# Designing a minibinder for a bacterial PRC-barrel domain-containing protein

Target sequence: MYLIQDQKKETIAYIENMMILDTNHEHVIGILIGDCFFGHNKKVVGKIINQTVYLLNGEIVGKVELNQAYKNANIKKSLMVEAWDFLMNINEHTGSWIEITKKWSKTPLLSHLN

Starting binder sequence: SITLRDVRDALLDRLDNMDYNASPEKKRRMKKRERRKVRAAVNSLPGVSPETKEAAIRLGFLIIDAYFSQ

The two are predicted to dock like this:
């Protein structure tokens, strides 16, 4: 399992397989397809490149870290069904190159997933 | 025409009605058969990108595995 940290190194989400999970592991808040991630909207929100979570404008919204302390033995079936619902709404996938930056977005990741 | 929702609903309906007290060998065959069914159903969907099909198949496998691990 992987976690996503903000600029203050606080955990703001988790990654399990292709699912982006809230901090309580209660809900799917996004999904990964290839290097692109999606929230509740049908459009690409951004990309994860070299463990960095970028918006399409190249600004950073997170850093990916390996969570060795957490075991993922009990992923709820309901979360996998929620993830399927995200897939049903995706109608746009970009493989376009983004111009990455070192600048952190002033708007947090979770605001972009809604 | 058939949709991703139809594939999910059919898969869940079948999984909810399976005999999980079957022998380990029979359960392995049931699991393998369900994996083939979900792959075939997703791959046949019109208007779904290859990337979305691959993601759906992977989710279908995870759901199947979770049902047989209970």
């Amino acid at each position: 399992m992987y976690l996503i940290q903000d600029q203050k190194k606080e955990t703001i989400a988790y990654i399990e397989n292709m699912m982006i999970l809230d901090t309580n592991h209660e809900h799917v808040i996004g999904i990964l397809i290839g290097d692109c991630f999606f929230g509740h909207n049908k459009k690409v929100v951004g990309k994860i490149i070299n463990q960095t979570v970028y918006l399409l404008n190249g600004e950073i919204v997170g850093k990916v870290e390996l969570n060795q302390a957490y075991k993922n033995a009990n992923i709820k079936k309901s979360l996998m069904v929620e993830a399927w619902d995200f897939l049903m709404n995706i109608n746009e996938h970009t493989g376009s190159w983004i111009e990455i930056t070192k600048k952190w977005s002033k708007t947090p990741l979770l605001s972009h997933l809604n | 025409s058939i949709t991703l929702r139809d594939v999910r609903d059919a898969l869940l309906d079948r999984l909810d009605n399976m005999d999980y007290n079957a022998s380990p060998e029979k359960k392995r065959r049931m699991k393998k058969r369900e994996r083939r069914k979900v792959r075939a159903a997703v791959n046949s969907l019109p208007g779904v990108s290859p990337e979305t099909k691959e993601a759906a198949i992977r989710l279908g496998f995870l759901i199947i595995d979770a049902y047989f691990s209970q």

All structures and effects described here are computed, so each outcome reflects a prediction of the interface rather than a laboratory measurement.

## Helix 3 and the start of helix 1

The first variant carries Thr52Val, Leu59Val and Leu62Met in the binder's helix 3, and its predicted binding improves. Thr52 only grazes the target, whereas Val52 rests against target Ile90. Val59 keeps the leucine's contacts with target Met18, Ala83 and Trp84 but gives up Leu87, and Met62 keeps target Met80 while leaving Asn17. Binder Val38 and Val42, in helix 2, now reach target Trp84, suggesting that the smaller residue at 59 may let the helices settle differently. All three substitutions enter the template, the best design so far, on which each new variant is built.

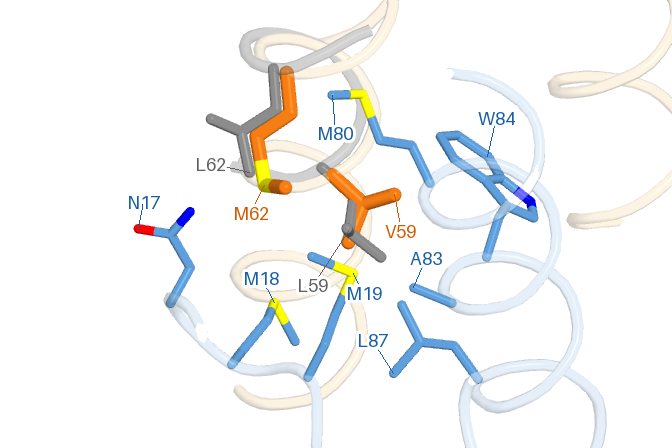
Leu59Val and Leu62Met near target Met18, Met80, Ala83 and Trp84, with old side chains gray, new ones orange and target residues blue. In every panel, a dashed line is a polar contact in that particular model; the text goes by what most predictions agree on, which may be fewer bonds.

For Leu4Val in helix 1 with Glu51Val in helix 3, the expected effect on affinity is strongly detrimental. Binder Leu4 lies against target Trp84 and Met88, and its backbone forms a hydrogen bond with the tryptophan. The shorter valine keeps only Met88, and helix 2 also loses Trp84. Val51 adds target Ile33 to the glutamate's contact with His93, so the disturbance around Trp84 seems the likelier cause. The template stays.

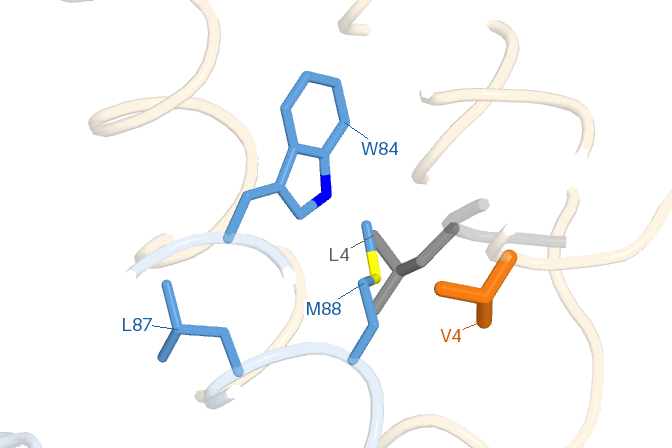
Leu4Val beside target Trp84, Leu87 and Met88.

Following Ser49Pro and Ala66His, the modelled complex shows improved binding. In the loop before helix 3, binder Ser49 merely brushes target His93, while Pro49 sits against target Asn91 and Glu92 and may stiffen the loop. His66 meets the same target residues as the alanine, Lys77 and Met80, with a larger surface. Binder Tyr67 also gains a hydrogen bond to target Lys77. Both substitutions are carried forward, although their contributions cannot be separated.

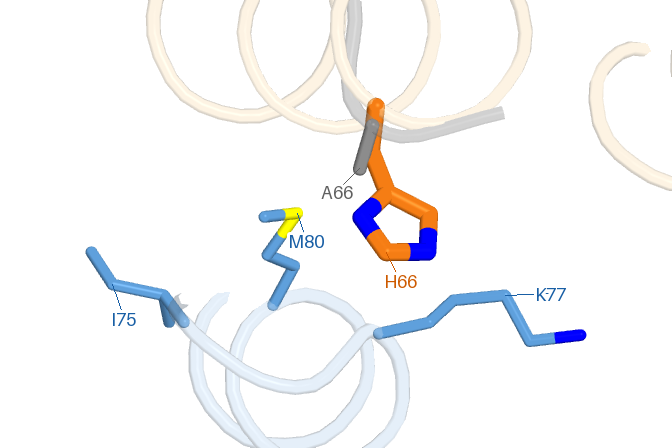
Ala66His with target Ile75, Lys77 and Met80.

Relative to the template, Leu4Lys, Met62Leu and Ile63His are predicted to strongly disfavor complex formation. Binder Lys4 forms hydrogen bonds with target Asn91 and the backbone of target Leu87 and Ile90, but loses Trp84 entirely. Leu62 and His63 both keep target Met80, the former adding Asn17 and Ile75 and the latter Trp84. These new contacts may not repay the loss at position 4 or the cost of moving polar groups out of water. The variant is discarded.

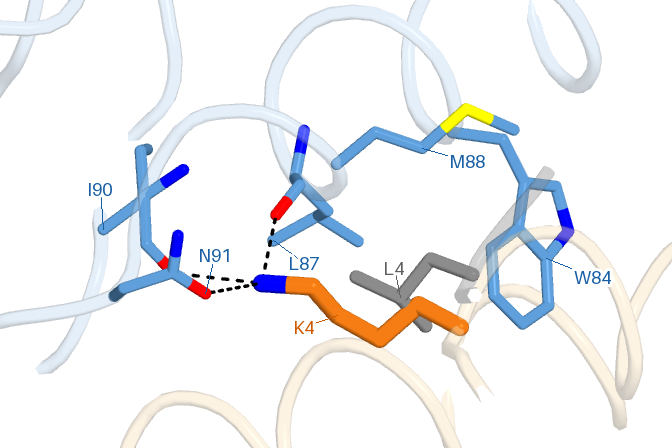
Leu4Lys among target Trp84, Leu87, Met88, Ile90 and Asn91.

## Around target Trp84

Predicted binding after Glu51Gln and Val59Ile remains comparable. Binder Gln51 touches target His93 as the glutamate does, suggesting that the charge matters little. Ile59 adds target Met80 and Leu87 to the valine's contacts, but the extra hydrophobic surface brings no net gain here. Neither substitution is kept.

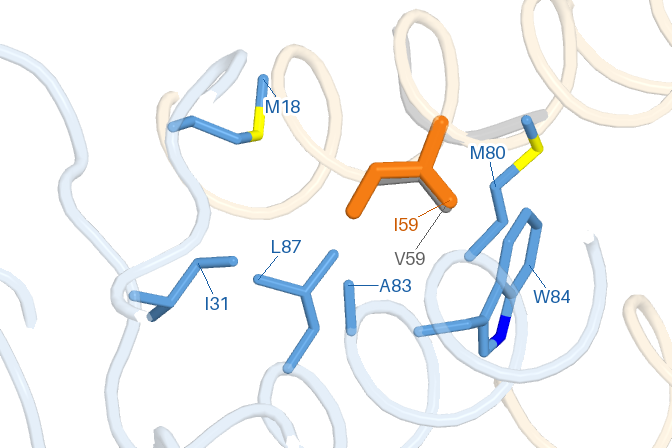
Val59Ile with target Met18, Met80, Ala83, Trp84 and Leu87.

From Arg8Gly and Phe61Asn, no appreciable effect on affinity is expected. Binder Arg8, in helix 1, lies against target Trp84 and forms a salt bridge with target Asp85, whereas glycine hardly reaches the target. Position 61 makes no lasting contact with either side chain. The salt bridge thus appears dispensable, perhaps because water competes for both charges. The template is retained.

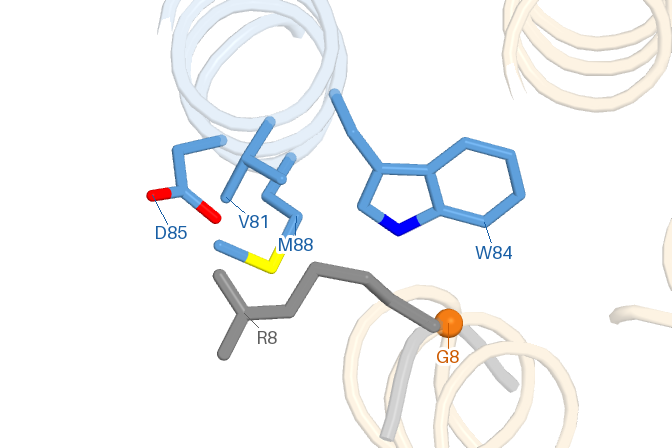
Arg8Gly near target Val81, Trp84, Asp85 and Met88.

Following Ala56Leu and Arg58Glu, both in helix 3, the complex shows improved predicted binding. Binder Ala56 scarcely reaches target Trp84 and Leu87, while leucine presses against both, plausibly filling a hydrophobic gap. Glu58 makes firmer contact with target Met18 than the arginine does, and binder Val59 gains target Met80. Binder Leu4 gives up its packing against Trp84 but keeps the backbone hydrogen bond. This variant becomes the template.

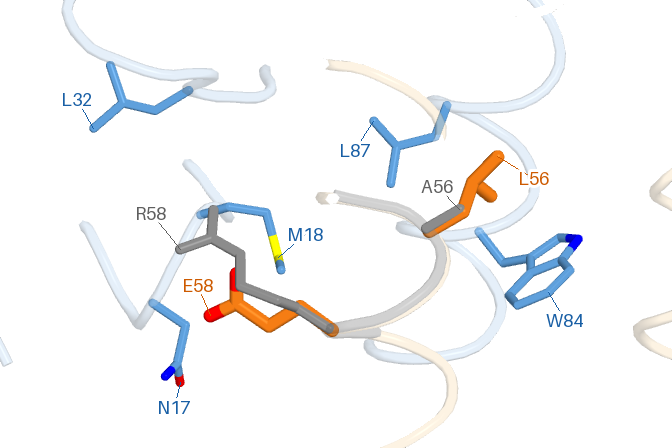
Ala56Leu and Arg58Glu with target Asn17, Met18, Trp84 and Leu87.

Against this template, Leu12Tyr, Val42Thr and Val59Ile seem to strongly disfavor complex formation in the model. Binder Tyr12, like the leucine, only skims the target. The more polar Thr42 loses the valine's contact with target Trp84, and Ile59 loses target Met80. Binder Val7 and Val38 also leave Trp84, and the Leu4 hydrogen bond disappears. The enclosure of the tryptophan appears disrupted, though no single substitution can be blamed, and none is kept.

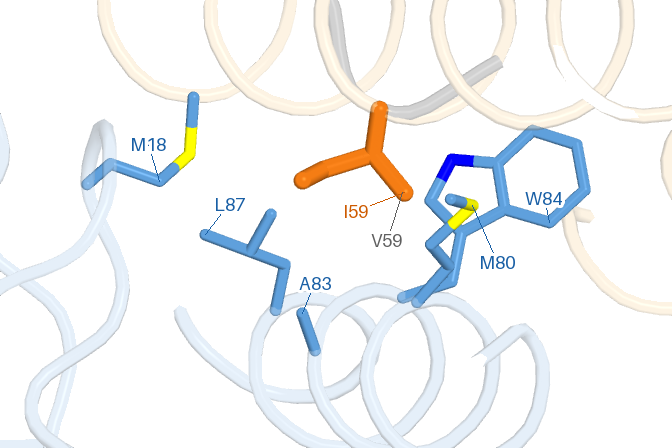
Val59Ile beside target Met18, Met80, Ala83 and Trp84.

## The start of helix 3

Computed binding after Glu51Pro, Lys53Ala and Leu56Val remains comparable. Binder Pro51 gives up target His93 and only grazes Ile33, while position 53 has no stable contact before or after. Val56 still meets target Trp84 and Leu87, so a smaller branched hydrophobe apparently serves here too. The template is unchanged.

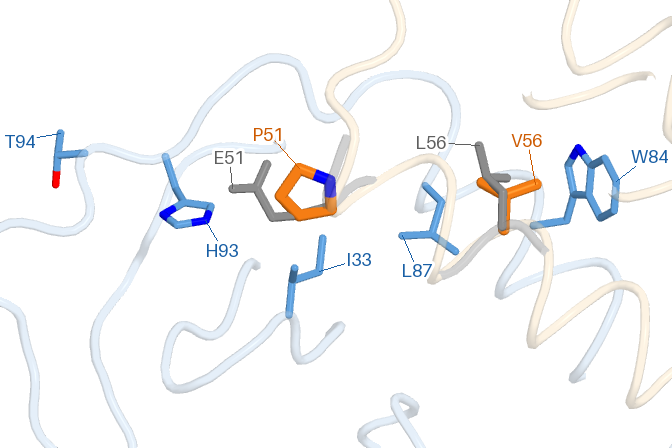
Leu56Val and Glu51Pro with target Ile33, Trp84, Leu87 and His93.

With Arg5Lys and Glu51Leu, little effect on affinity is expected. Binder Lys5 preserves the arginine's charge and its contact with target Met88. Leu51 keeps target His93 and adds Ile33, without evident benefit. Neither is adopted. The tolerance of glutamine, proline and leucine at 51 strengthens the suspicion that Leu4Val, rather than Glu51Val, caused the earlier loss.

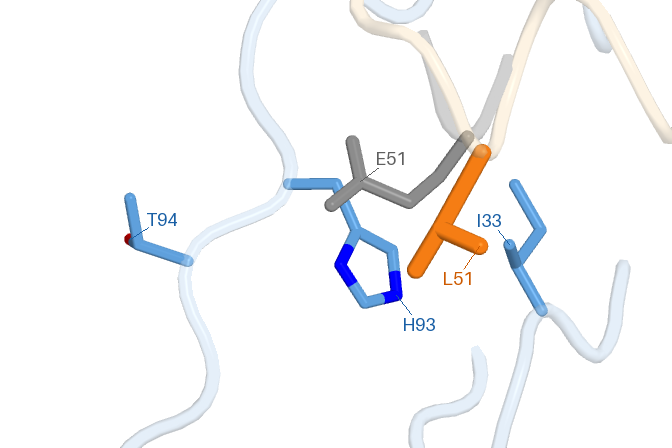
Glu51Leu beside target Ile33, His93 and Thr94.

Following Ala55Asp and Leu56Ile, the modelled complex shows severely impaired binding. Binder Ile56 retains the leucine's contacts with target Trp84 and Leu87. Ala55 touches target Leu87, and the aspartate reaches both Leu87 and Met18, placing a charge against nonpolar side chains. Since valine is tolerated at 56, the cost of stripping water from this carboxylate is the likelier explanation. The variant is rejected.

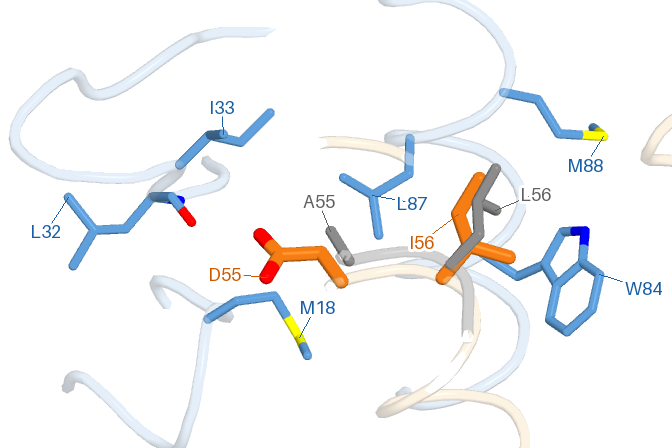
Ala55Asp and Leu56Ile near target Met18, Ile33, Trp84 and Leu87.

## The face bearing target Met18 and Met80

Relative to the template, Glu58Arg and Val59Ala are predicted to strongly disfavor complex formation. Binder Arg58 keeps target Met18 and adds a hydrogen bond to target Asn17. Val59 nestles among target Met18, Met80, Ala83 and Trp84, whereas alanine makes only glancing contacts and probably leaves a cavity. Arginine at 58 also undoes part of an earlier favorable pair, so both substitutions may contribute. The template stands.

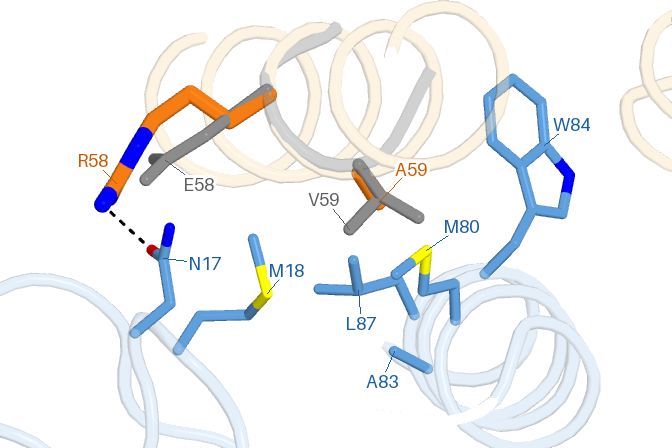
Val59Ala and Glu58Arg with target Asn17, Met18, Met80, Ala83 and Trp84.

Predicted binding after Val59Met and Tyr67Trp deteriorates sharply. Binder Met59 extends the valine's contacts to target Met19 and Leu87, but binder Val7 and Val38 lose target Trp84, and the Leu4 hydrogen bond breaks. The longer side chain may displace its neighbors. Trp67 still lies against target Lys77 but lacks the tyrosine's hydrogen bond to it. Neither substitution is retained.

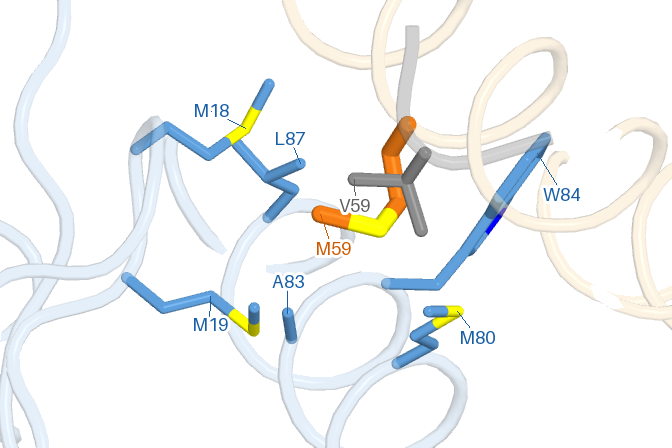
Val59Met among target Met18, Met19, Met80, Ala83, Trp84 and Leu87.

The expected effect of Glu58Gln and Ile63Leu on affinity is negligible. Binder Gln58 has a weaker contact with target Met18 than the glutamate, while Leu63 replaces the isoleucine against target Met80. A negative charge at 58 therefore seems unnecessary, and either hydrophobic isomer appears to suit 63. The template remains as it is.

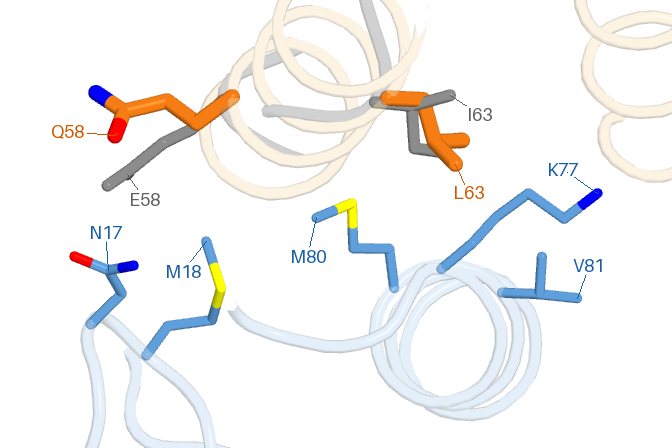
Ile63Leu and Glu58Gln near target Asn17, Met18, Lys77 and Met80.

Following Leu56Glu and Val59Gln, the complex shows greatly impaired predicted binding. Binder Glu56 keeps target Leu87 but trades packing against Trp84 for a backbone hydrogen bond. Gln59 bonds to the backbone of target Met80 and loses Ala83. Meanwhile, binder Val7 and Val38 leave Trp84, and Leu4 loses its hydrogen bond. Polar groups probably compensate poorly for hydrophobic packing at the center of the interface, and the variant is set aside.

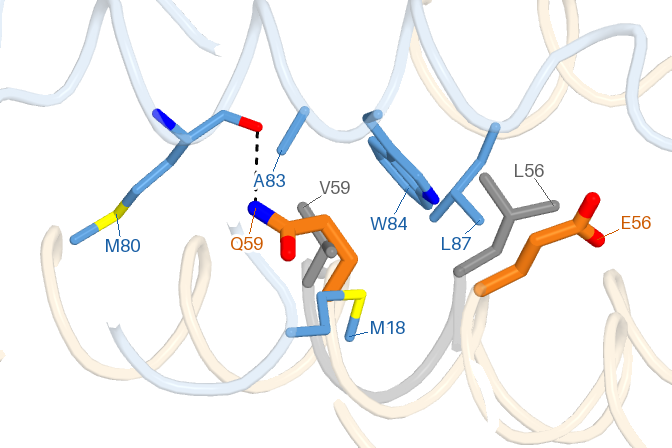
Val59Gln and Leu56Glu with target Met18, Met80, Trp84 and Leu87.

## Helix 1 and the far end of helix 3

Compared with the template, Arg5His, Glu58Ala and Tyr67Leu seem to strongly disfavor the modelled complex. Binder His5 keeps target Met88, but Ala58 hardly reaches target Met18. Leu67 touches target Lys77 without the hydroxyl that lets tyrosine bond to it. That bond is also lost with Tyr67Trp, suggesting that it matters, although neither variant isolates it. None of these substitutions is kept.

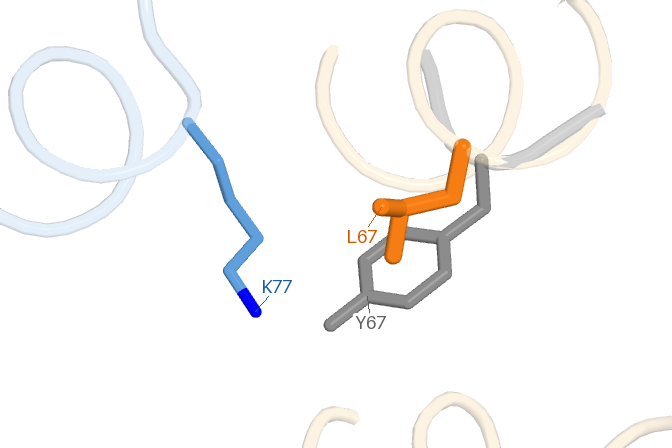
Tyr67Leu beside target Lys77.

Computed binding after Leu4Phe and Glu58Leu deteriorates greatly. Binder Phe4 keeps target Met88 but, like valine and lysine, lacks the backbone hydrogen bond to target Trp84. Leu58 retains the glutamate's contact with target Met18, while binder Val59 loses Met80. Leucine may be the shape that best positions the start of helix 1, though the change at 58 could share the blame. The template is kept.

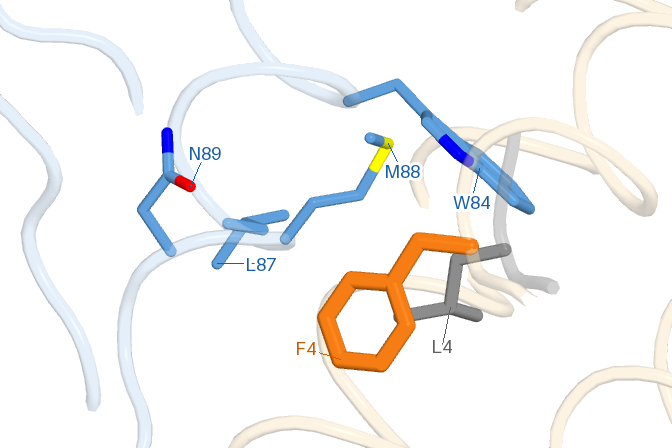
Leu4Phe near target Trp84, Leu87 and Met88.

For Leu12Phe with Val59Ile, the expected effect on affinity is strongly detrimental. Binder Phe12 rests against target Lys77 and Val81, which the leucine only brushes. Ile59 again loses target Met80, and binder Val52 loses target Leu87. These modest changes do not explain so large a decline. The aromatic ring may fit poorly, or isoleucine, tolerated earlier, may be too bulky now that Leu56 is present. The variant is not adopted.

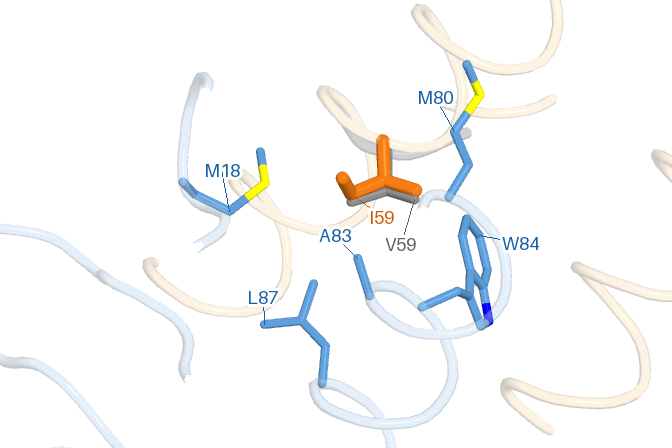
Val59Ile with target Met18, Met80, Ala83, Trp84 and Leu87.

## The complete interface

The best design is the template established by Ala56Leu and Arg58Glu, which also carries Ser49Pro, Thr52Val, Leu59Val, Leu62Met and Ala66His. It is predicted to bind far better than the starting design, and its interface is modelled with confidence.

Final binder sequence: SITLRDVRDALLDRLDNMDYNASPEKKRRMKKRERRKVRAAVNSLPGVPPEVKEALIEVGFMIIDHYFSQ

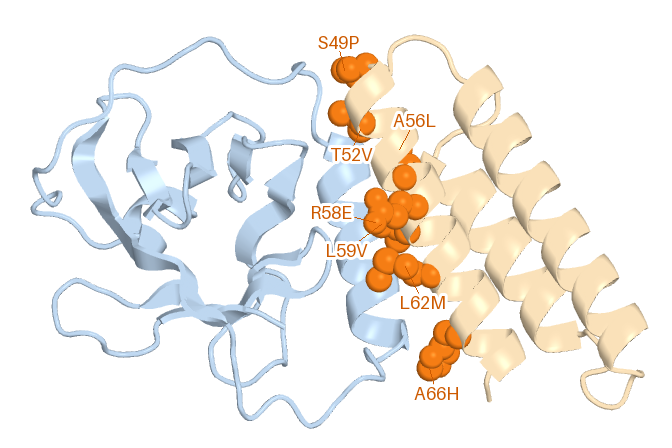
The whole final complex, with the target pale blue, the binder pale orange and side chains that differ from the start as orange spheres.

The predictions favor a binder that encloses target Trp84 with well-fitted hydrophobic side chains: valines at binder positions 7, 38 and 42, leucine or valine at 56, and valine at 59, which also meets target Met18, Met80 and Ala83. They favor leucine at binder position 4, and every variant that loses its backbone hydrogen bond to Trp84 fares much worse.

Around this center, the preferred binder has Val52 and Ala55 against target Leu87, and Met62, His66 and isoleucine or leucine at 63 against target Met80. Binder Pro49 meets target Asn91 and Glu92, and binder Tyr67 supplies a hydrogen bond to target Lys77. Glutamate or glutamine suits binder position 58, while 8, 51, 53 and 61 appear permissive.

Because the substitutions were made in groups, the cautions remain inferences. The predictions discourage charge at binder positions 55 and 56, a polar, very small or long side chain at 59, aromatic residues at 12, and replacement of Leu4 or Tyr67. They favor preserving the fit around target Trp84 over adding contacts that disturb it.